# Fitting an antibody to chorismate mutase

The starting design is an antibody Fv modelled against two helices, and the loop between them, of a chorismate mutase from the Nitrospinae/Tectomicrobia group. All structures and binding outcomes here are computed, not measured in an assay.

Target: MTDGLAALRRRIEECDAEIVRWVNARLKVCQEVGRVKNERGMAVRAPEREREVIAKALRLSQGPCSPEVLEKLFRLLIDAAIALEEGEQPPRRGKRA

Starting design: VH: QVQLVQSGAEVKKPGSSVKVSCKASGGTIINYPVSWVRQAPGQGLEYLGWIYPKLDFPKYNEKFKGRVTITADKSTSTAYMELSSLRSEDTAVYYCARDQIINGDVGNPMGYWGQGTMVTVSS VL: DVVMTQSPLSLPVTLGQPASISCRSSQSVDAFFGLNLFYWFQQRPGQSPRRLIYKISNRDSGVPDRFSGSGSGTDFTLKISRVEAEDVGVYYCMQRTADIDTFGQGTKLEIK

Predicted complex (target, then binder):
């Protein structure tokens, strides 16, 4: 017979799987964004948009995650996305021999 | 308990501006979205926009784009809404409301409301 | 713009009888990641609005159990099983599935 703690841990593992799935799904979309930015000659960094992403996420949150924690999590996601978007840009000239 | 206290009633002429304040006591607005909603006499509720004070990020109802400015002062835990180029149809009660995120009560949009500020626009 | 359409706009009810208010959203609420970002607000005469129901069907603290919310997709309902004198006021549905919130037109509940 499964005890109550083991059942709760399985529910957590289900959440973890969804977190991993959606983080990677988001990053795949960010790769597409990077390609569009490259095609249009746009900068990868968009500080106003980055603030908007965080503000909208905090507005959706109903707890119990604190705003401070959620802000940090989205900062990590944004930084990961920027790195992927930068990888979609052509290499800089002068770095080739 | 959080209480939102708004500035007093105002009488304005067409073409002028009004700035309504909304101050939190017994709590803070810094880490919560603050919404602004208005209600013309005998009419329903109309959403103006919101701000997330910690991030200084406002968002506006497109209907009011260019006329409404929503700001916050983190040091005083006070939100502000300014409406410019006033018209007679802007006569309304203006409310602020803060989102509610608490343990024990799953809270959402606009859990705490100010008392409202009557703005009358007349020539 | 997400448009919220309430019916009826005026609702006279005999004390002790049930009342039902419908709200239709122009955009599906359920499609927003299952967050159920649909709410009911009550505004009694001379007062600020207060949130009554959150996430379609959950009563806020202090709301009597004679109030219930239901619905999915684009169609939502607020029911009062037995109307009391204190229930007089205007009821608004609201959604948060877009960048800004939008309210329904309001339903004025009166005792006849």
């Amino acid at each position: 017979m499964t005890d109550g703690l083991a059942a709760l841990r399985r529910r957590i593992e289900e959440c973890d799987a969804e977190i991993v799935r959606w983080v990677n799904a988001r990053l795949k979309v960010c790769q597409e964004v990077g390609r569009v930015k490259n095609e249009r000659g746009m900068a990868v960094r968009a500080p106003e948009r980055e603030r908007e992403v965080i503000a909208k996420a905090l507005r959706l949150s109903q707890g119990p995650c604190s705003p401070e924690v959620l802000e940090k999590l989205f900062r990590l996601l944004i930084d990961a996305a920027i790195a992927l978007e930068e990888g979609e840009q052509p290499p800089r000239r002068g770095k080739r021999a | 308990q959080v209480q939102l206290v708004q500035s007093g009633a105002e009488v304005k002429k067409p073409g002028s501006s009004v700035k309504v304040s909304c101050k939190a006591s017994g709590g803070t607005i810094i880490n919560y979205p603050v919404s602004w909603v208005r209600q013309a006499p005998g009419q329903g509720l109309e959403y103006l926009g919101w701000i997330y004070p910690k991030l200084d990020f406002p968002k506006y109802n497109e209907k009011f784009k260019g006329r409404v400015t929503i700001t916050a002062d983190k040091s005083t835990s006070t939100a502000y809404m300014e409406l410019s180029s006033l018209r007679s149809e802007d006569t309304a009660v203006y409310y602020c409301a803060r989102d509610q995120i608490i343990n024990g009560d799953v809270g959402n949009p606009m859990g705490y409301w100010g008392q409202g500020t009557m703005v009358t626009v007349s020539s | 713009d997400v448009v919220m359409t309430q019916s009826p706009l005026s609702l006279p009810v005999t004390l002790g009888q049930p009342a039902s208010i419908s709200c239709r959203s122009s955009q599906s609420v359920d499609a927003f990641f299952g967050l159920n970002l649909f709410y009911w607000f009550q505004q009694r005469p001379g007062q600020s609005p207060r949130r009554l129901i959150y996430k379609i069907s959950n009563r806020d603290s202090g709301v009597p159990d004679r109030f219930s919310g239901s619905g999915s997709g684009t169609d939502f309902t607020l029911k009062i099983s037995r109307v009391e004198a204190e229930d007089v006021g205007v009821y608004y549905c609201m959604q948060r599935t877009a960048d800004i919130d939008t309210f329904g037109q309001g339903t004025k509940l009166e005792i006849k």

Numbering runs sequentially along each chain. The heavy-chain CDR-H2 loop lies along the target helix from R51 to R59, with heavy-chain K54 and K59 forming salt bridges to target E71 and E52. Light-chain CDR-L3 meets target K56 and R59. Each mutant is made from, and compared with, the best design so far.

## 1. Heavy-chain Y52

Y to G at position 52 removes a ring resting against target L58. The mutation produces far looser predicted binding, with no reliable placement on the target. Glycine probably leaves a gap and makes the loop more flexible.

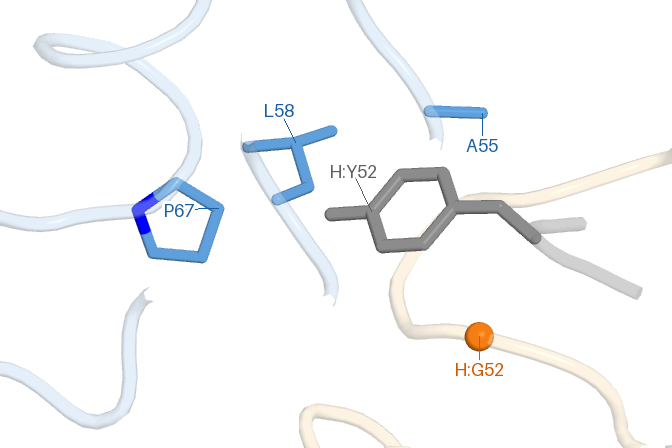
Heavy-chain Y to G at position 52, with the old residue gray, the new one orange, and target A55, L58 and P67 blue. In every panel, a dashed line is a polar contact in that particular model; some don't hold up in repeat predictions, and the text doesn't count them.

## 2. Light-chain D101

D to L at position 101 replaces a salt-bridge partner of target R59. The predicted affinity falls far below the starting design's, and the pose is uncertain. The likely cost is leucine's inability to balance arginine's charge.

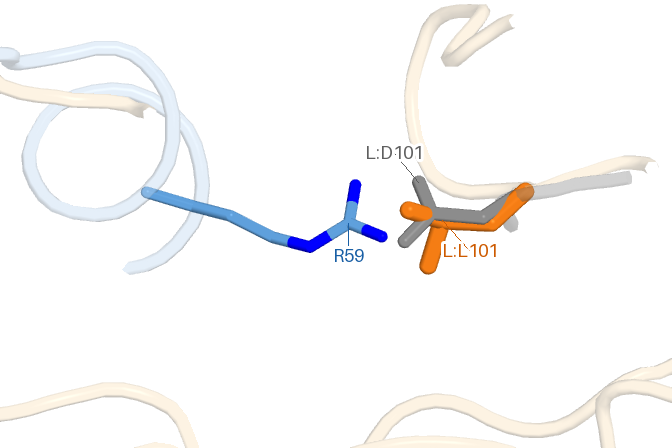
Light-chain D to L at position 101, laid onto the earlier pose beside target R59.

## 3. Heavy-chain F57

F to W at position 57 enlarges a ring touching target E52 and A55. The model suggests this lowers affinity. No dependable pose emerges, but tryptophan may be too bulky here.

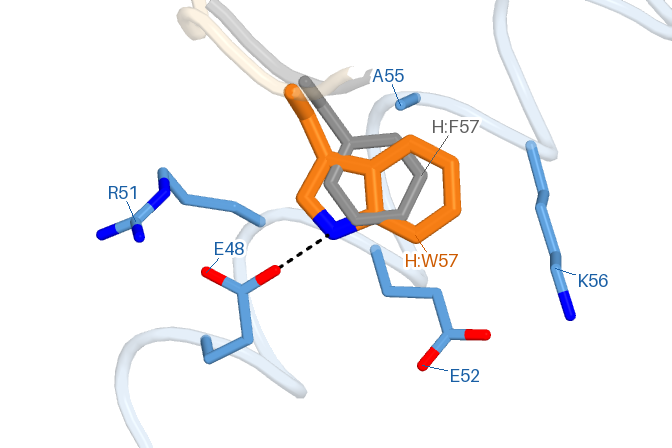
Heavy-chain F to W at position 57, near target E52, A55 and K56.

## 4. Heavy-chain F57

F to P at position 57 swaps the same ring for proline. The predicted outcome is a large loss, with the complex unresolved. Proline's constrained backbone may distort CDR-H2.

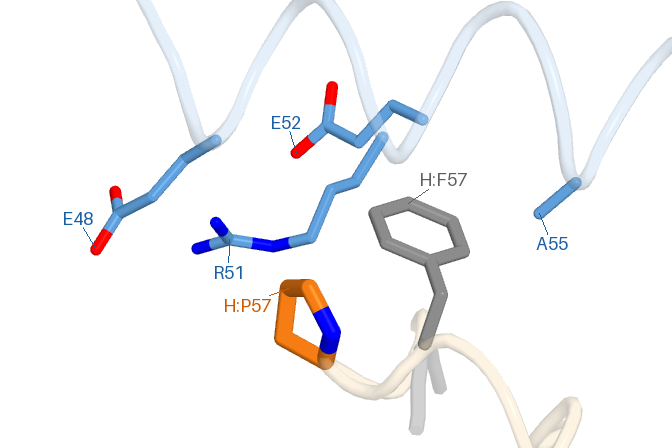
Heavy-chain F to P at position 57, near target R51, E52 and A55.

## 5. Heavy-chain W50

W to Q at position 50 replaces a ring spanning target A55, K56 and R59. This produces much looser computed binding and no trustworthy pose. Glutamine presumably cannot supply that broad packing surface.

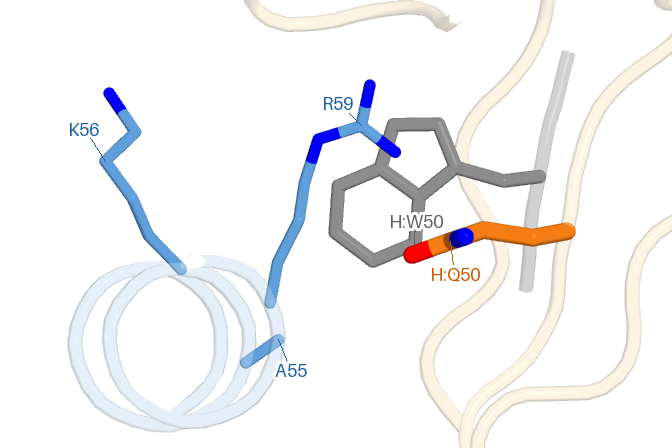
Heavy-chain W to Q at position 50, with target A55, K56 and R59.

## 6. Heavy-chain D56

D to N at position 56 neutralizes a residue whose backbone hydrogen-bonds to target R51. The predicted affinity roughly equals the starting design's. Asparagine only grazes that arginine, and the charge seems to matter little. Aspartate stays.

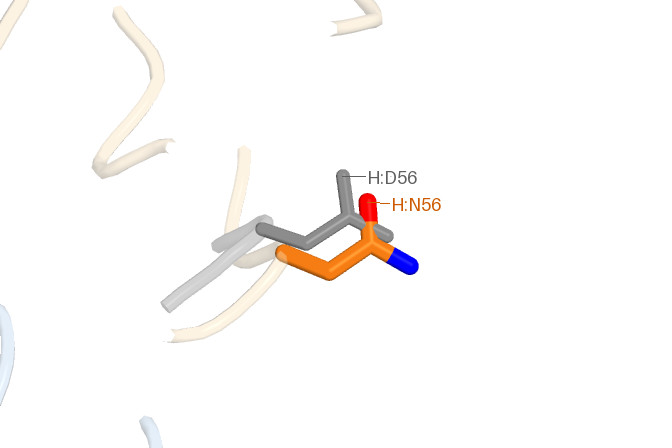
Heavy-chain D to N at position 56, with no target residue close enough to draw.

## 7. Light-chain D99

D to V at position 99 changes a residue that pairs with target K56, sits near like-charged target E52, and hydrogen-bonds through its backbone to target R59. The model suggests affinity ends up lower. The pose is uncertain, but losing the salt bridge probably outweighs any relief from repulsion.

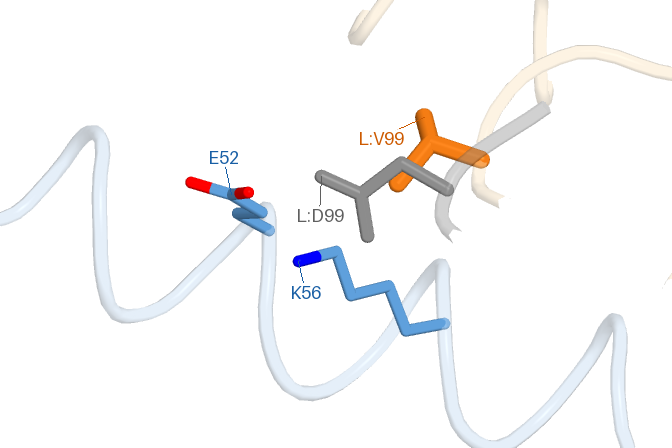
Light-chain D to V at position 99, with target E52 and K56.

## 8. Heavy-chain N103

N to F at position 103 adds a ring where CDR-H3 brushes target P64. The predicted outcome is a wash, so asparagine stays. Phenylalanine finds no lasting contact, which may explain the indifference.

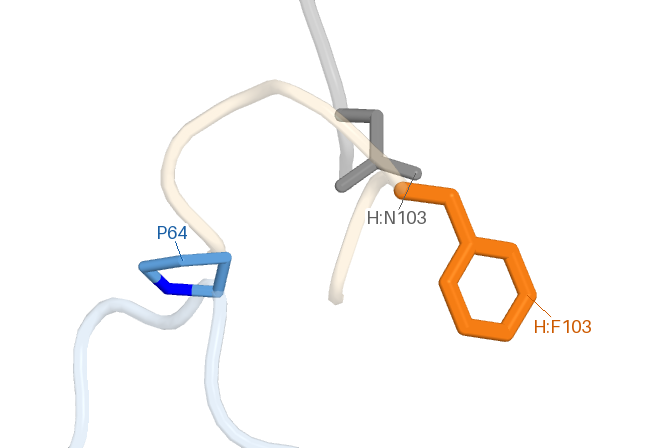
Heavy-chain N to F at position 103, near target P64.

## 9. Heavy-chain P33

P to E at position 33 puts an acid where proline leans on target R59. This produces about equivalent predicted binding and is not kept. Glutamate forms a salt bridge to that arginine, the light-chain A98 backbone bonds to it too, and heavy-chain V106 meets target P67. The cost of shedding water may cancel these gains.

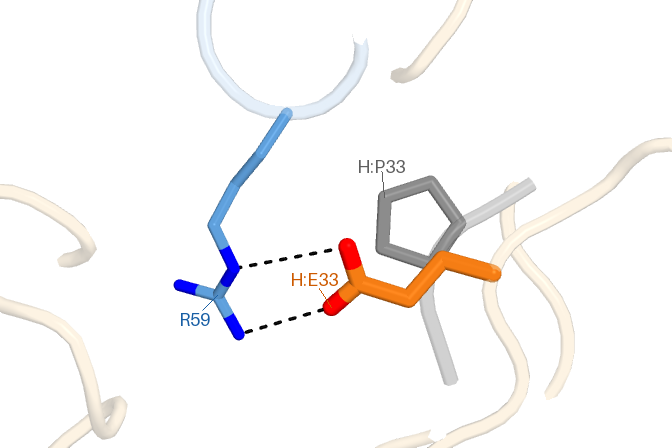
Heavy-chain P to E at position 33, beside target R59.

## 10. Heavy-chain P33

P to I at position 33 offers target R59 a branched hydrocarbon instead. The expected affinity about matches the starting design's, so proline stays. Isoleucine keeps the packing, while the arginine trades a hydrogen bond with heavy-chain Y47 for one with light-chain A98. Heavy-chain L55 loses its hold on target R51 and A55. Position 33 appears tolerant.

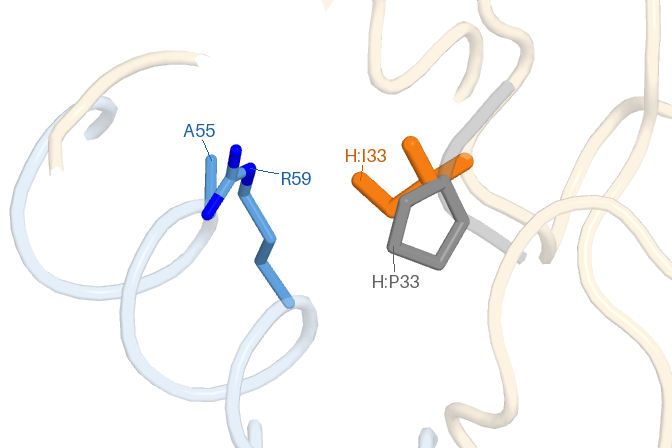
Heavy-chain P to I at position 33, with target A55 and R59.

## 11. Light-chain R96

R to H at position 96 replaces an arginine lying against target R59 despite their shared charge. The model suggests this leaves affinity far lower, with no clear pose. The long side chain's packing may matter more than the repulsion.

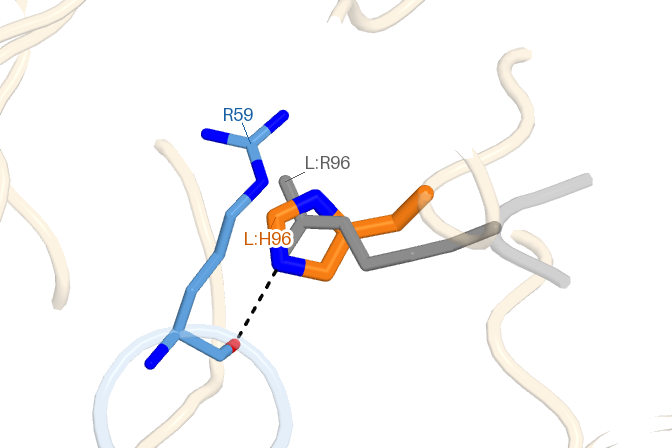
Light-chain R to H at position 96, beside target R59.

## 12. Heavy-chain L55

L to F at position 55 enlarges a residue that touches target I54 and A55 and hydrogen-bonds through its backbone to target R51. The predicted outcome is a large gain, and the mutation is carried forward.

Phenylalanine keeps those contacts and also reaches target L58 and E71, probably filling the surface between the helices more fully. Heavy-chain Y52 now touches target A55. Target R59 gains a hydrogen bond to the light-chain T97 backbone while losing those to heavy-chain Y47 and light-chain D99.

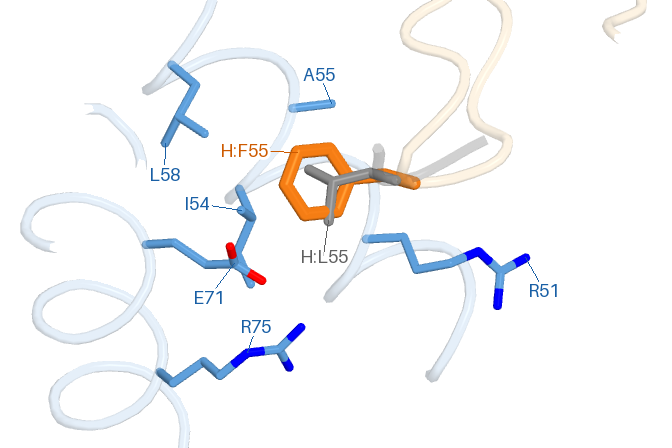
Heavy-chain L to F at position 55, among target I54, A55, L58 and E71.

## 13. Light-chain D101

D to N at position 101 keeps the shape of target R59's salt-bridge partner but removes its charge. This produces far looser predicted binding and an unsettled pose. Together with the leucine mutant, it points to a need for the charge itself.

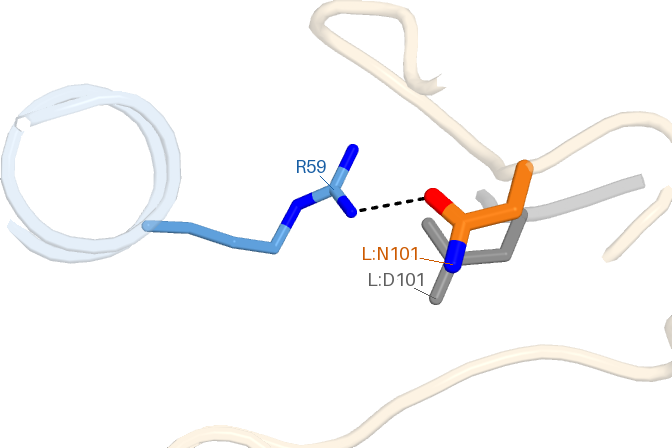
Light-chain D to N at position 101, beside target R59.

## 14. Light-chain R96

R to H at position 96 returns, now alongside heavy-chain F55. Here the original arginine both rests on target R59 and hydrogen-bonds to its backbone. The computed affinity trails the best design so far by a wide margin, without a reliable pose. Histidine likely lacks the reach for those contacts.

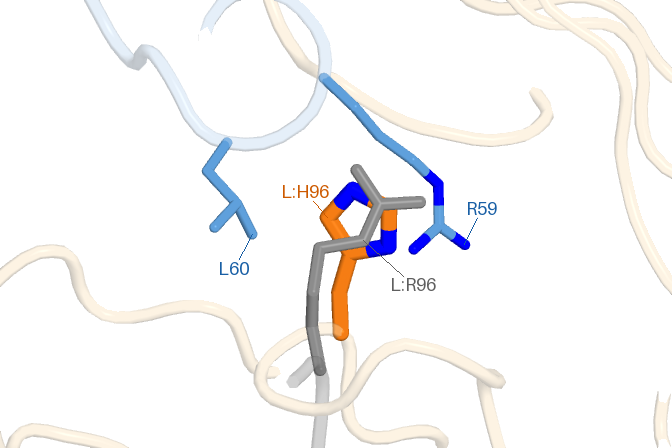
Light-chain R to H at position 96, with target R59 and L60.

## 15. Heavy-chain F57

F to V at position 57 shrinks the side chain on target E52 and A55. The model suggests this raises affinity, and valine is kept. It holds both contacts and adds target R51, while light-chain F33 meets target W22. A compact residue may seat closer without proline's backbone constraint, although tryptophan and proline were tried before heavy-chain F55 was present.

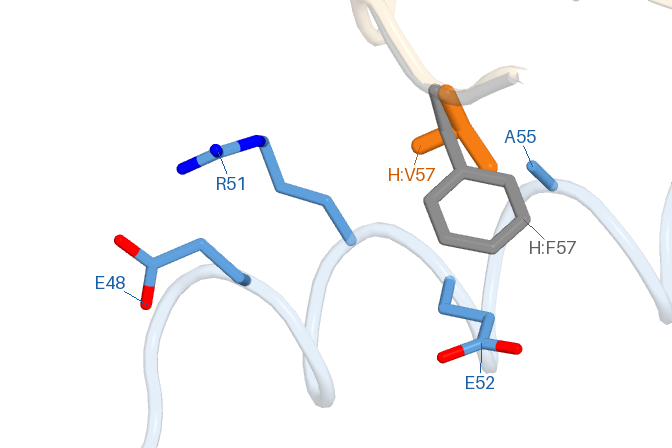
Heavy-chain F to V at position 57, near target R51, E52 and A55.

## 16. Heavy-chain D105

D to G at position 105 removes a side chain that skims target Q62. This produces tighter predicted binding and is carried forward.

Glycine lightly touches target S61, Q62, G63 and C65. Heavy-chain N103, V106 and N108 settle against target P64, L58 and Q62 respectively, though that glutamine loses packing with light-chain L37 and a hydrogen bond from light-chain K55. Glycine probably lets CDR-H3 nestle into the target loop.

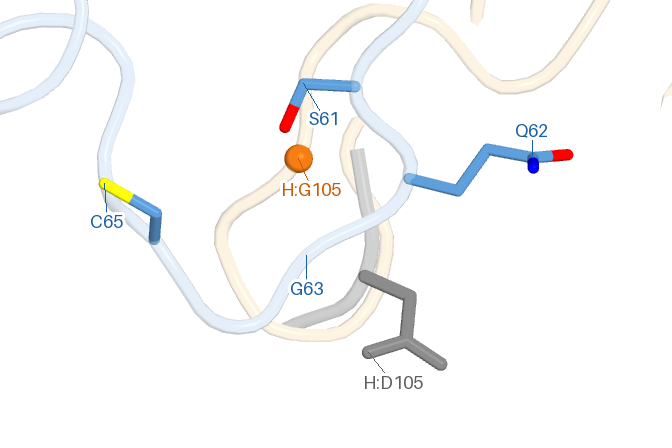
Heavy-chain D to G at position 105, with the old binder laid onto the new pose near target S61, Q62, G63 and C65.

## 17. Heavy-chain V106

V to W at position 106 enlarges a residue contacting target L58 and P67. The predicted affinity trails that of the best design so far. Of those contacts tryptophan retains only P67, and heavy-chain N103 and N108 lose their packing. Its bulk may push CDR-H3 away.

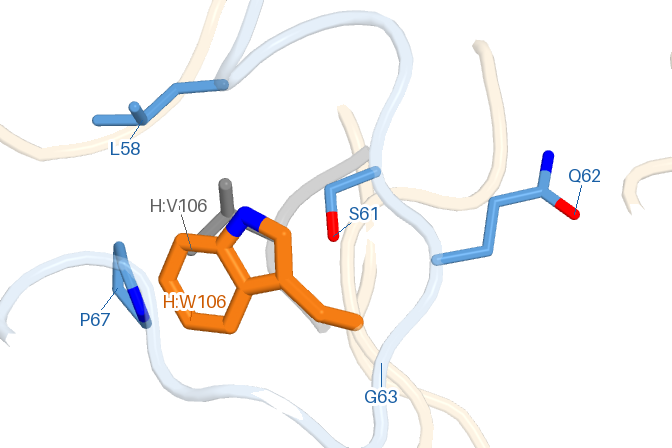
Heavy-chain V to W at position 106, with the old binder laid onto the new pose near target L58 and P67.

## 18. Heavy-chain G107

G to N at position 107 adds a side chain where the backbone hydrogen-bonds to that of target S61. The predicted outcome is a loss. Asparagine keeps that bond and adds packing and a hydrogen bond with target R59. Other contacts also form, but heavy-chain N103 leaves target P64, and heavy-chain V106 leaves target L58 and P67. The lost packing seems worth more than the additions.

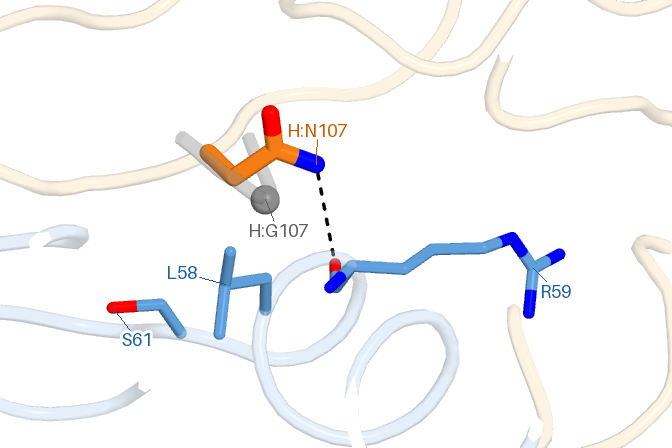
Heavy-chain G to N at position 107, with target L58, R59 and S61.

## What this target wants

The best design overall is mutant 16, predicted to bind far more tightly than the start. It carries three heavy-chain mutations: L to F at position 55, F to V at position 57, and D to G at position 105.

Final design: VH: QVQLVQSGAEVKKPGSSVKVSCKASGGTIINYPVSWVRQAPGQGLEYLGWIYPKFDVPKYNEKFKGRVTITADKSTSTAYMELSSLRSEDTAVYYCARDQIINGGVGNPMGYWGQGTMVTVSS VL: DVVMTQSPLSLPVTLGQPASISCRSSQSVDAFFGLNLFYWFQQRPGQSPRRLIYKISNRDSGVPDRFSGSGSGTDFTLKISRVEAEDVGVYYCMQRTADIDTFGQGTKLEIK

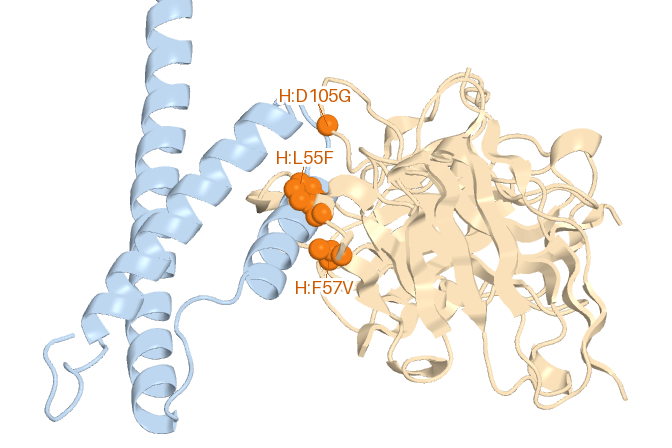
The final complex, with the target pale blue, the binder pale orange, and side chains that differ from the start as orange spheres.

Along the target helix around A55 and L58, the predictions favor aromatic rings at heavy-chain positions 50, 52 and 55, with compact valine rather than a large ring or proline at 57. Facing target K56 and R59, they favor acids at light-chain positions 99 and 101, plus the long arginine at light-chain 96. Against the target loop, they favor a slim CDR-H3, with heavy-chain G105, V106 and G107.

The predictions argue against stripping the aromatic core, neutralizing those light-chain acids, or crowding heavy-chain positions 105 to 107. Heavy-chain positions 33, 56 and 103 tolerate the mutations tried, and position 33 shows that even a new salt bridge need not improve predicted binding.